# Changing a nanobody's interface with a Clostridium lysin domain protein

The target, a bacteriophage lysin domain-containing protein from Clostridium: MLILIAAVMIVHSFSESNKIHSHDLQDKIYNSMLNKDNRLKAYNKAVSLNQGYSANTCVYFLSEVLRMNGEKIDDNICNTTELLGIMKREGWKKEMDYKKLQPGDICFTTDEKLSSSGIPTHTYIFMAWKDTGKYDYAYVCDNQAKDYDGKIYHLRNISKVETIKGNIKEPFSFFIYKNK

The starting nanobody: DVQLVESGGGLVQPGGSLRLSCAASGRSISTDNMGWFRQAPGKEREFVVAITWDGKSLDAVSLEGRFTISRDNAKNTVYLQINSLRPEDTAVYYCASERYGKYLVFDPNHGYDYWGQGTLVTVSS

Folding the sequences together gives this model.
């Protein structure tokens, strides 16, 4: 009797732990970005929504990826602050510790001294660390292919400010994710 | 519990192409994510390309799309197609597997459970 009760409690605790750390939507986002056609679809949609120009299309790109994965995001949402507000109302959670990044998490940069309370300036999808435990270079997906030799999927140092082809790339500020 | 054996390496001229094979034995790799890595003389082992158990792949973007992974689960084998070979591609090429991997891993020092002994590719100018 005591052994059965202990076994049930262990299974129950393990089940609750898995529920707290569920990343089902992030897994879908990650898997969709493994497909080159999906990356290209999101990029082309973003350029189309911005009258054929790829500059400043990060919100359009991310919104299409979210729509591909079943989220309802209006085509006319065009800035990071507005999108972030919608995502927070939809139950997305914010995390500042880059060591907790998982594939499919949605990263943001900010303009006020890298503060998580600053104005969001860019958003991108985290795919993987280049070197486990270094927390500097990450493989990401975003709208900035023009700066990365035509690659929607590219390598970015998210730990510091960089200049890439004349464009300043701010470092990581926070990410968001959605529990199920 | 799986043994990986790479083959198909050799001497090739710049601009050429080469296909490497990684034959698995001991169990099916149908549930495994598979990766190709390489180590040039005097350098650390580096990521080349990886494929999920269900066939989705990503490469090291610095290699400019010249490296393509494929898998044939019926033959328990993965392949690496190398095109437009350059002298800097000279390296020992390794196949690796991660059983039940949820995500592709690009770090040779983390996540891969089994490794082959490697096959040498030499690109002479």
């Amino acid at each position: 009797m005591l052994i059965l009760i202990a076994a049930v409690m262990i299974v129950h605790s393990f089940s609750e732990s898995n529920k707290i750390h569920s990343h089902d939507l992030q897994d879908k986002i990650y898997n969709s970005m493994l497909n080159k056609d999906n990356r290209l679809k999101a990029y082309n949609k973003a350029v189309s929504l911005n009258q054929g120009y790829s500059a400043n299309t990060c919100v359009y790109f991310l919104s299409e990826v979210l729509r591909m994965n079943g989220e309802k995001i209006d085509d006319n949402i065009c800035n990071t602050t507005e999108l972030l507000g919608i995502m927070k109302r939809e139950g997305w959670k914010k995390e500042m510790d880059y060591k907790k990044l998982q594939p499919g998490d949605i990263c943001f940069t900010t303009d006020e001294k890298l503060s998580s309370s600053g104005i969001p300036t860019h958003t991108y999808i985290f795919m993987a660390w280049k070197d486990t435990g270094k927390y500097d270079y990450a493989y990401v997906c975003d709208n900035q292919a023009k700066d990365y030799d035509g690659k929607i999927y590219h390598l970015r140092n998210i730990s510091k400010v960089e200049t890439i082809k004349g464009n300043i790339k701010e470092p990581f500020s926070f990410f968001i994710y959605k529990n199920k | 519990d799986v043994q990986l054996v790479e083959s198909g390496g050799g001497l090739v001229q710049p601009g050429g192409s080469l296909r490497l094979s990684c034959a698995a034995s001991g169990r099916s790799i149908s549930t495994d994510n598979m990766g190709w890595f390489r180590q040039a003389p005097g350098k650390e082992r580096e990521f080349v390309v990886a494929i999920t158990w269900d066939g989705k792949s990503l490469d090291a973007v610095s290699l400019e799309g010249r490296f393509t992974i494929s898998r044939d689960n019926a033959k328990n084998t993965v392949y690496l197609q190398i095109n437009s070979l350059r002298p800097e591609d000279t390296a020992v090429y390794y196949c690796a597997s991660e059983r039940y991997g949820k995500y592709l891993v690009f770090d040779p020092n983390h996540g891969y459970d089994y490794w082959g002994q490697g096959t040498l590719v030499t690109v002479s100018s």

The target's site included helical Asp27, Tyr30 and Leu34, strand residues Ala128, Tyr139 and Tyr153, and loop residues Asn35, Pro103, Asp131 and Thr132. The nanobody met it mainly through its CDR2 and CDR3 loops. Numbering is sequential along each chain.

All structures and binding outcomes here were computed, not measured. Each trial changed the parent, the best design so far, and its changes were kept only if it ranked higher.

## Trial 1: Leu58Val, Tyr103Gln, Asp107Gly

Leu58 in CDR2 lay against the target's Leu34 and Tyr153. In CDR3, Tyr103 hydrogen-bonded to target Asp27 and rested on Tyr30 and Pro103, while Asp107 hydrogen-bonded to target Thr132. The variant ranked far lower, with no reliable binding pose. Smaller side chains may have weakened all these patches together.

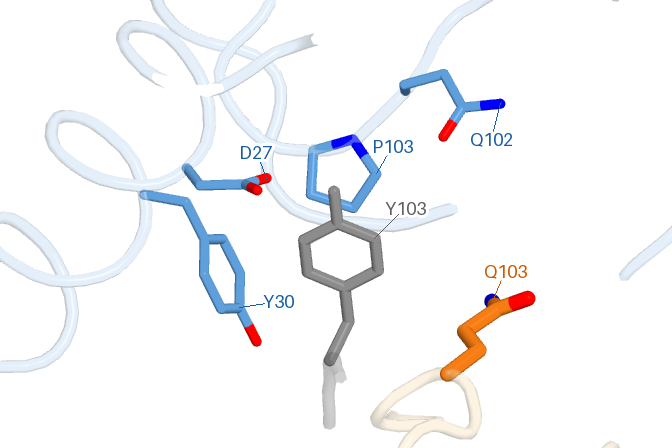
Tyr103Gln overlaid on the parent's pose near Asp27, Tyr30 and Pro103, with the old side chain gray, the new one orange and target residues blue. Dashes in these pictures mark polar contacts in a single prediction; the text goes by what most predictions agree on, which may be fewer bonds.

## Trial 2: Lys56Ser, Asp107Asn

Lys56 in CDR2 touched target Leu34, and Asp107 sat near the like-charged target Asp131. Computed binding went down sharply, leaving the pose uncertain. Removing the charge clash was not enough in this pairing: asparagine may accept Thr132's hydrogen bonds less well, or serine may cover too little of Leu34.

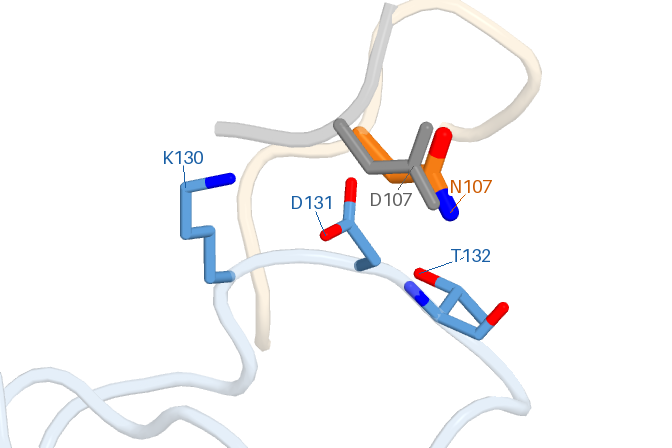
Asp107Asn overlaid on the parent's pose near target Asp131 and Thr132.

## Trial 3: Thr52Asn, Phe106Leu

Thr52 in CDR2 grazed target Leu34, and Phe106 in CDR3 lay against target Ala128 and Tyr139. The variant was predicted to bind better and became the parent. Asn52 and Leu106 kept the same partners, so the contacts did not explain the gain. Leucine may fit this nonpolar patch more comfortably, but neither change was tried alone.

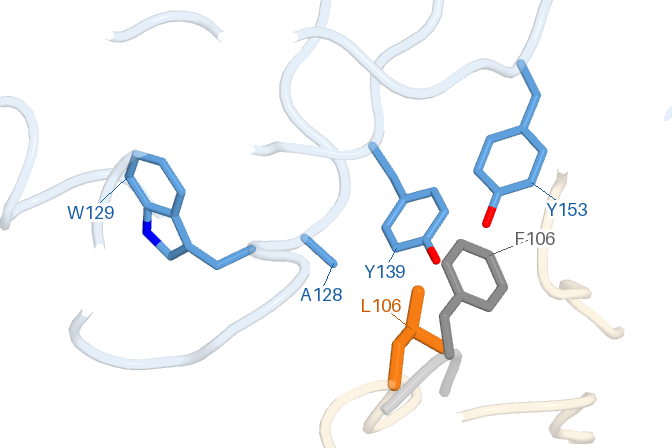
Phe106Leu beside target Ala128 and Tyr139.

## Trial 4: Tyr100Lys, Tyr103Gly, Asp107Pro

Tyr100 in CDR3 had no lasting target contact, whereas Tyr103 engaged the target's Asp27, Tyr30 and Pro103, and Asp107 its Thr132. These changes were predicted to be severely damaging, and no dependable pose emerged. Glycine and proline lack hydrogen-bonding side chains, and both could reshape the loop.

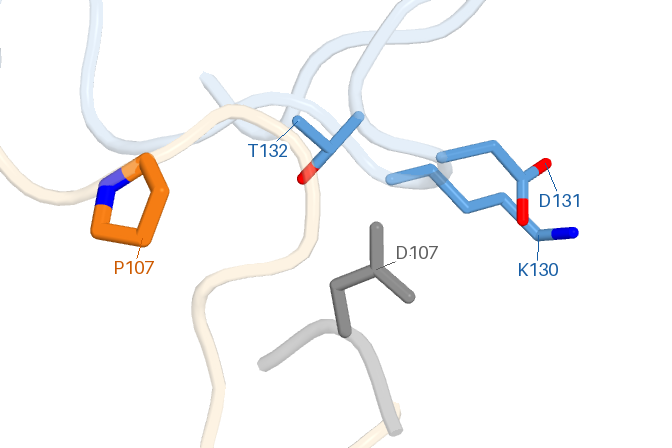
Asp107Pro overlaid on the parent's pose near target Asp131 and Thr132.

## Trial 5: Thr31Ser, Leu104Val

Thr31 in CDR1 made no consistent target contact, while the backbone of Leu104 in CDR3 hydrogen-bonded to target Tyr30. The variant ranked far lower and could not be placed reliably. Valine branches at its β-carbon, next to the backbone, which may have shifted that bond.

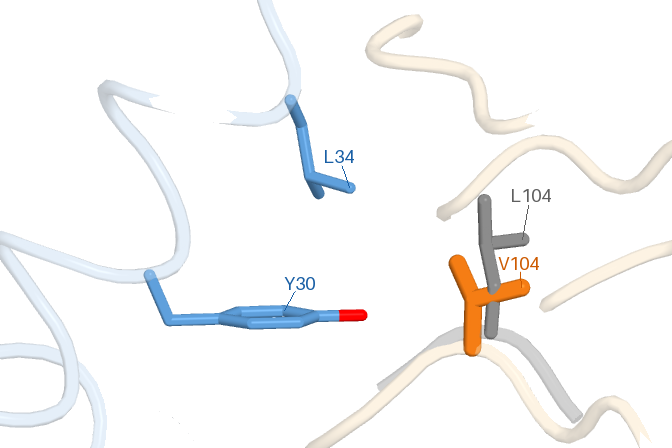
Leu104Val beside target Tyr30 and Leu34.

## Trial 6: Leu58Lys, Tyr103Met

Leu58 contacted target Leu34 and Tyr153, and Tyr103's hydroxyl could bond to target Asp27. A much weaker binder was expected, with its pose unresolved. Lysine probably suited the nonpolar patch poorly, and methionine offered neither ring nor hydroxyl.

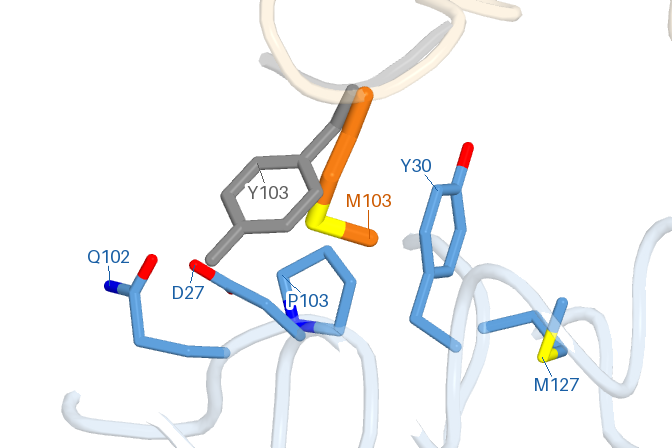
Tyr103Met overlaid on the parent's pose near target Asp27, Tyr30 and Pro103.

## Trial 7: Lys56Asn, Pro108Val, His110Ser

Lys56 touched target Leu34. In CDR3, Pro108 had no regular target partner, and His110 rested on target Thr132. Computed binding went up, making this variant the parent. Asn56 kept the Leu34 contact and added packing and a hydrogen bond with target Asn35. Val108 still had no steady partner, and Ser110 only brushed Thr132. The new hydrogen bond was a plausible contributor, though its effect was not isolated.

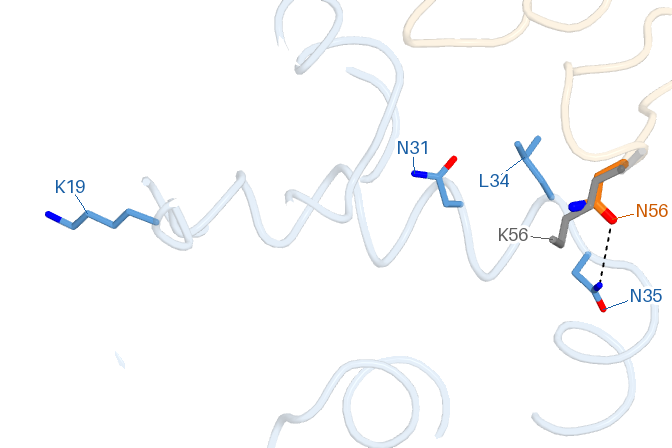
Lys56Asn beside target Leu34 and Asn35.

## Trial 8: Leu58Val, Asp59Tyr

Leu58 lay against target Leu34 and Tyr153, and its neighbor Asp59 made a backbone hydrogen bond to Tyr153. The variant was predicted to bind far worse, without a trustworthy pose. Valine may have been too short, or the bulky tyrosine may have displaced the backbone.

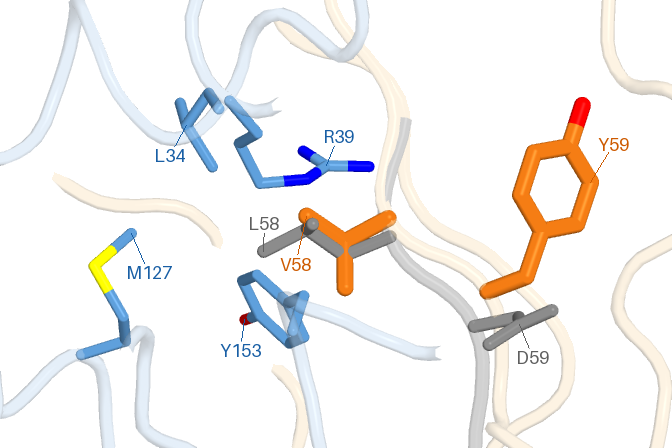
Leu58Val and Asp59Tyr near target Leu34 and Tyr153.

## Trial 9: Asn56Trp, Leu106Val

Asn56 hydrogen-bonded to target Asn35, and Leu106 contacted target Ala128 and Tyr139. The pair ranked far below the parent and gave no clear pose. Tryptophan may have crowded Asn35, while valine may have left a gap.

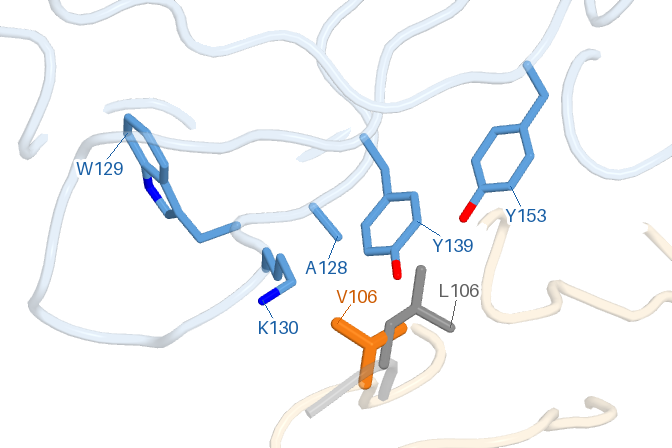
Leu106Val near target Ala128 and Tyr139.

## Trial 10: Asn56Ser, Leu106Ile

Asn56 reached target Leu34 and Asn35, while Leu106 covered target Ala128 and Tyr139. Computed binding fell steeply, and the pose became doubtful. Serine may not reach Asn35. Isoleucine matches leucine in size, so any harm from it probably came from shape.

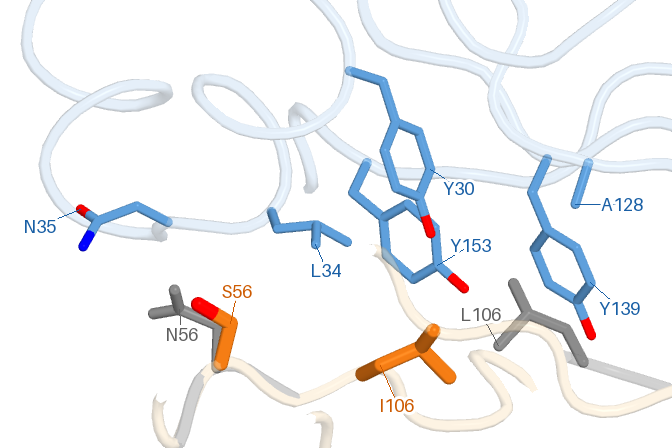
Leu106Ile and Asn56Ser overlaid on the parent's pose near target Leu34, Asn35, Ala128 and Tyr139.

## Trial 11: Asp54Glu, Asn56Lys, Leu106Met

Asp54 in CDR2 had no persistent target contact, Asn56 bonded to target Asn35, and Leu106 met target Ala128 and Tyr139. The combination was predicted to be very damaging, with no settled pose. Lysine at 56 had served in earlier parents, so suspicion fell more on the flexible methionine or on Glu54.

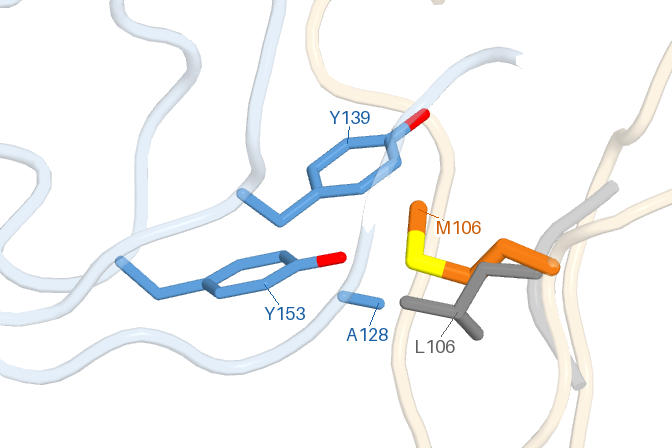
Leu106Met overlaid on the parent's pose near target Ala128 and Tyr139.

## Trial 12: Asn52Asp, Leu58Trp, Arg99Lys

Asn52 skimmed target Leu34, Leu58 touched both Leu34 and Tyr153, and Arg99 in CDR3 had no stable target contact. The variant ranked much lower, its placement uncertain. Tryptophan may have been too large, and aspartate brought charge near a nonpolar residue.

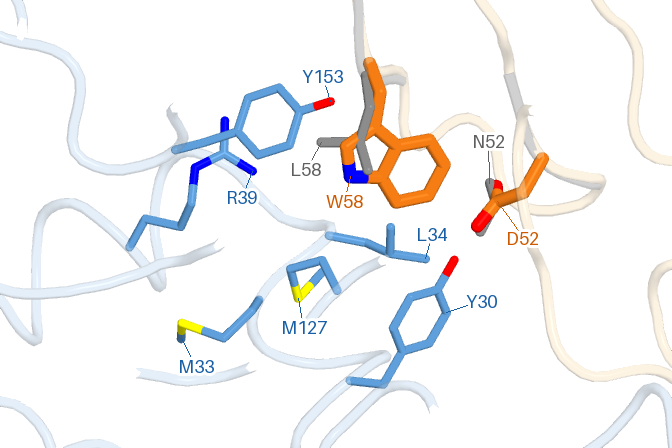
Leu58Trp and Asn52Asp overlaid on the parent's pose near target Leu34 and Tyr153.

## Trial 13: Asp59Leu, Leu106Ile, Ser110Gly

Asp59's backbone bonded to target Tyr153, Leu106 rested on target Ala128 and Tyr139, and Ser110 brushed target Thr132. This design was expected to be a far weaker binder and lacked a reliable pose. Isoleucine at 106 again accompanied a loss, though the other changes could have unsettled either loop.

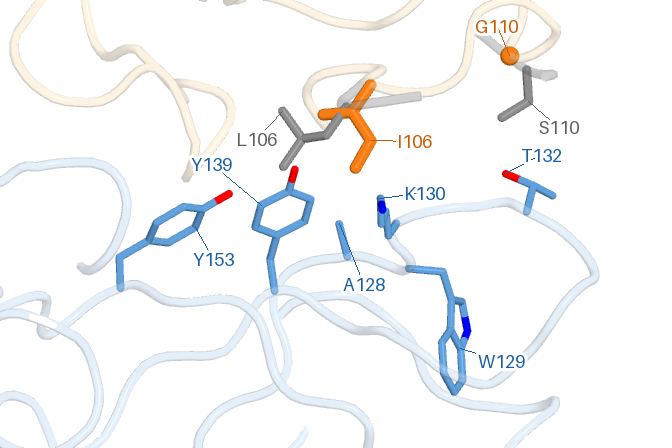
Leu106Ile and Ser110Gly near target Ala128, Thr132 and Tyr139.

## Trial 14: Ser57Thr, Leu58Ile, Tyr100Val

Ser57 in CDR2 grazed target Leu34, Leu58 lay against Leu34 and Tyr153, and Tyr100 had no steady target partner. Computed binding dropped heavily, with the pose undetermined. Adjacent β-branched residues may have distorted CDR2, or Tyr100 may have been supporting CDR3.

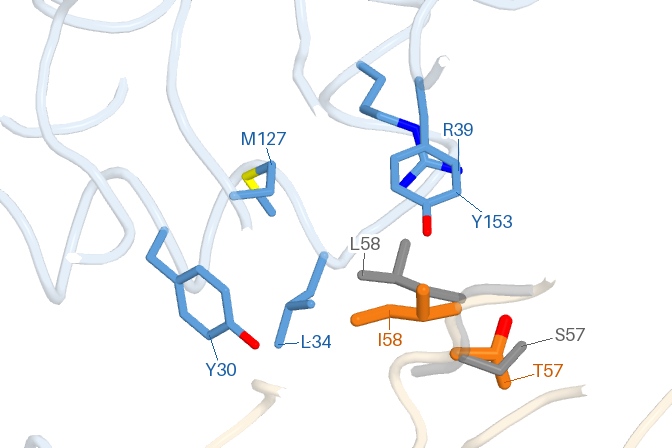
Leu58Ile and Ser57Thr overlaid on the parent's pose near target Leu34 and Tyr153.

## Trial 15: Asn52Thr, Tyr100Gly, Ser110Tyr

Asn52 and Ser110 lightly touched target Leu34 and Thr132, respectively, and Tyr100 made no lasting target contact. The variant was predicted to bind much worse and had no convincing pose. Such marginal contacts did not explain the loss; glycine may have loosened CDR3, or tyrosine crowded Thr132.

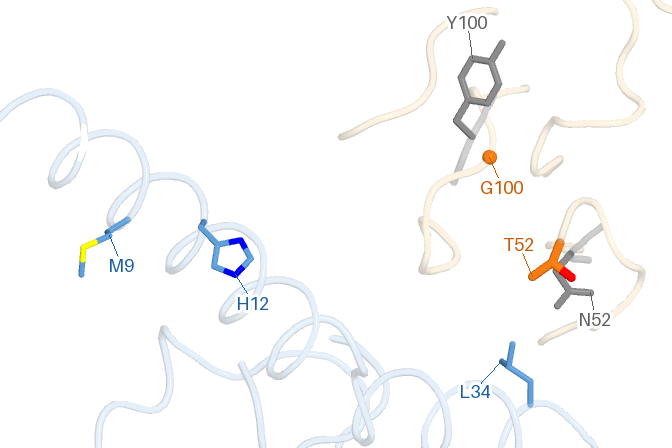
Tyr100Gly and Asn52Thr with target Met9, His12 and Leu34.

## Trial 16: Leu58Gln, Arg99Lys, Ser110Gly

Leu58 contacted target Leu34 and Tyr153, Arg99 had no regular target partner, and Ser110 skimmed target Thr132. The design ranked far lower, with its pose in doubt. A polar amide on Leu58's nonpolar patch was a plausible cause, although both accompanying changes had also appeared in lower-ranked variants.

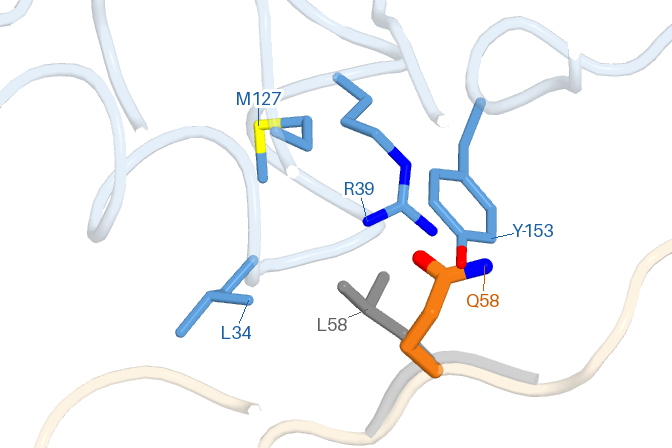
Leu58Gln overlaid on the parent's pose near target Leu34 and Tyr153.

## Trial 17: Thr31Tyr, Tyr103Leu

Thr31 lacked a consistent target contact, while Tyr103 met the target's Asp27, Tyr30 and Pro103. The changes were predicted to be highly damaging, and no dependable pose was found. Leucine cannot replace the hydrogen bond to Asp27, which may have mattered alongside the added bulk in CDR1.

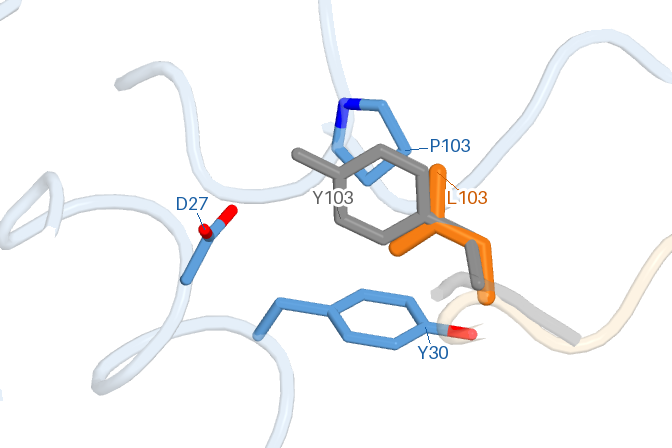
Tyr103Leu overlaid on the parent's pose near target Asp27, Tyr30 and Pro103.

## Trial 18: Asn56Leu, Leu58Tyr, Tyr103Leu

Asn56 and Tyr103 hydrogen-bonded to target Asn35 and Asp27, respectively, and Leu58 lay against target Leu34 and Tyr153. Computed binding went far down, and the pose was unreliable. The leucines removed both hydrogen-bonding side chains, and tyrosine may have overfilled position 58.

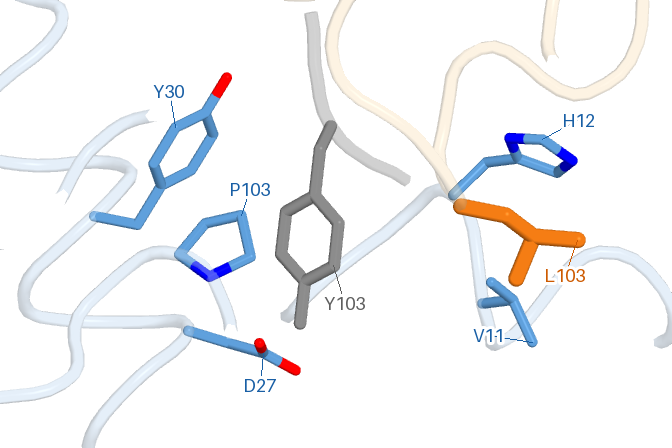
Tyr103Leu overlaid on the parent's pose, with target Asp27, Tyr30 and Pro103.

## The resulting design

The best design came from trial 7 and carried Thr52Asn, Lys56Asn, Phe106Leu, Pro108Val and His110Ser. It ranked higher than the start, and its predicted interface was moderately confident.

Its sequence: DVQLVESGGGLVQPGGSLRLSCAASGRSISTDNMGWFRQAPGKEREFVVAINWDGNSLDAVSLEGRFTISRDNAKNTVYLQINSLRPEDTAVYYCASERYGKYLVLDVNSGYDYWGQGTLVTVSS

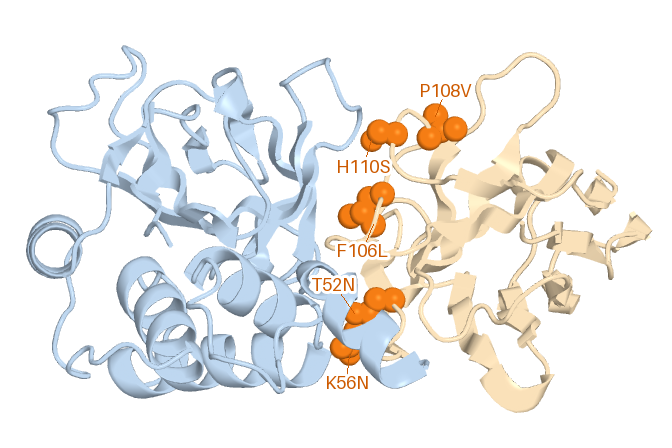
The final complex, with the target pale blue, the nanobody pale orange and side chains that differ from the start as orange spheres.

## What the target wants from a binder

Every trial combined changes, so preferences at single positions remain inferences.

In CDR3, the predictions favored Lys102 in a salt bridge with target Asp27, although it was never varied, and Tyr103, whose hydroxyl could bond to Asp27 while its ring met the target's Tyr30 and Pro103. They also favored leucine at 104, whose backbone bonded to Tyr30, nonpolar leucine at 106 against Ala128 and Tyr139, and aspartate at 107 to hydrogen-bond with Thr132, despite nearby Asp131.

In CDR2, they favored asparagine's amide at 56 for target Asn35, leucine at 58 for Leu34 and Tyr153, and Asp59 with its backbone bond to Tyr153. Framework Val61, also unvaried, added nonpolar contact around Tyr139 and Tyr153.

The predictions argued against replacing Leu58, Tyr103 or Asp107, and against β-branched residues at 104 or 106. Even Tyr100, with no steady target contact, was replaced only in variants that ranked far lower. Side chains of similar chemistry were no safe substitute, which suggests that exact shape matters on this surface.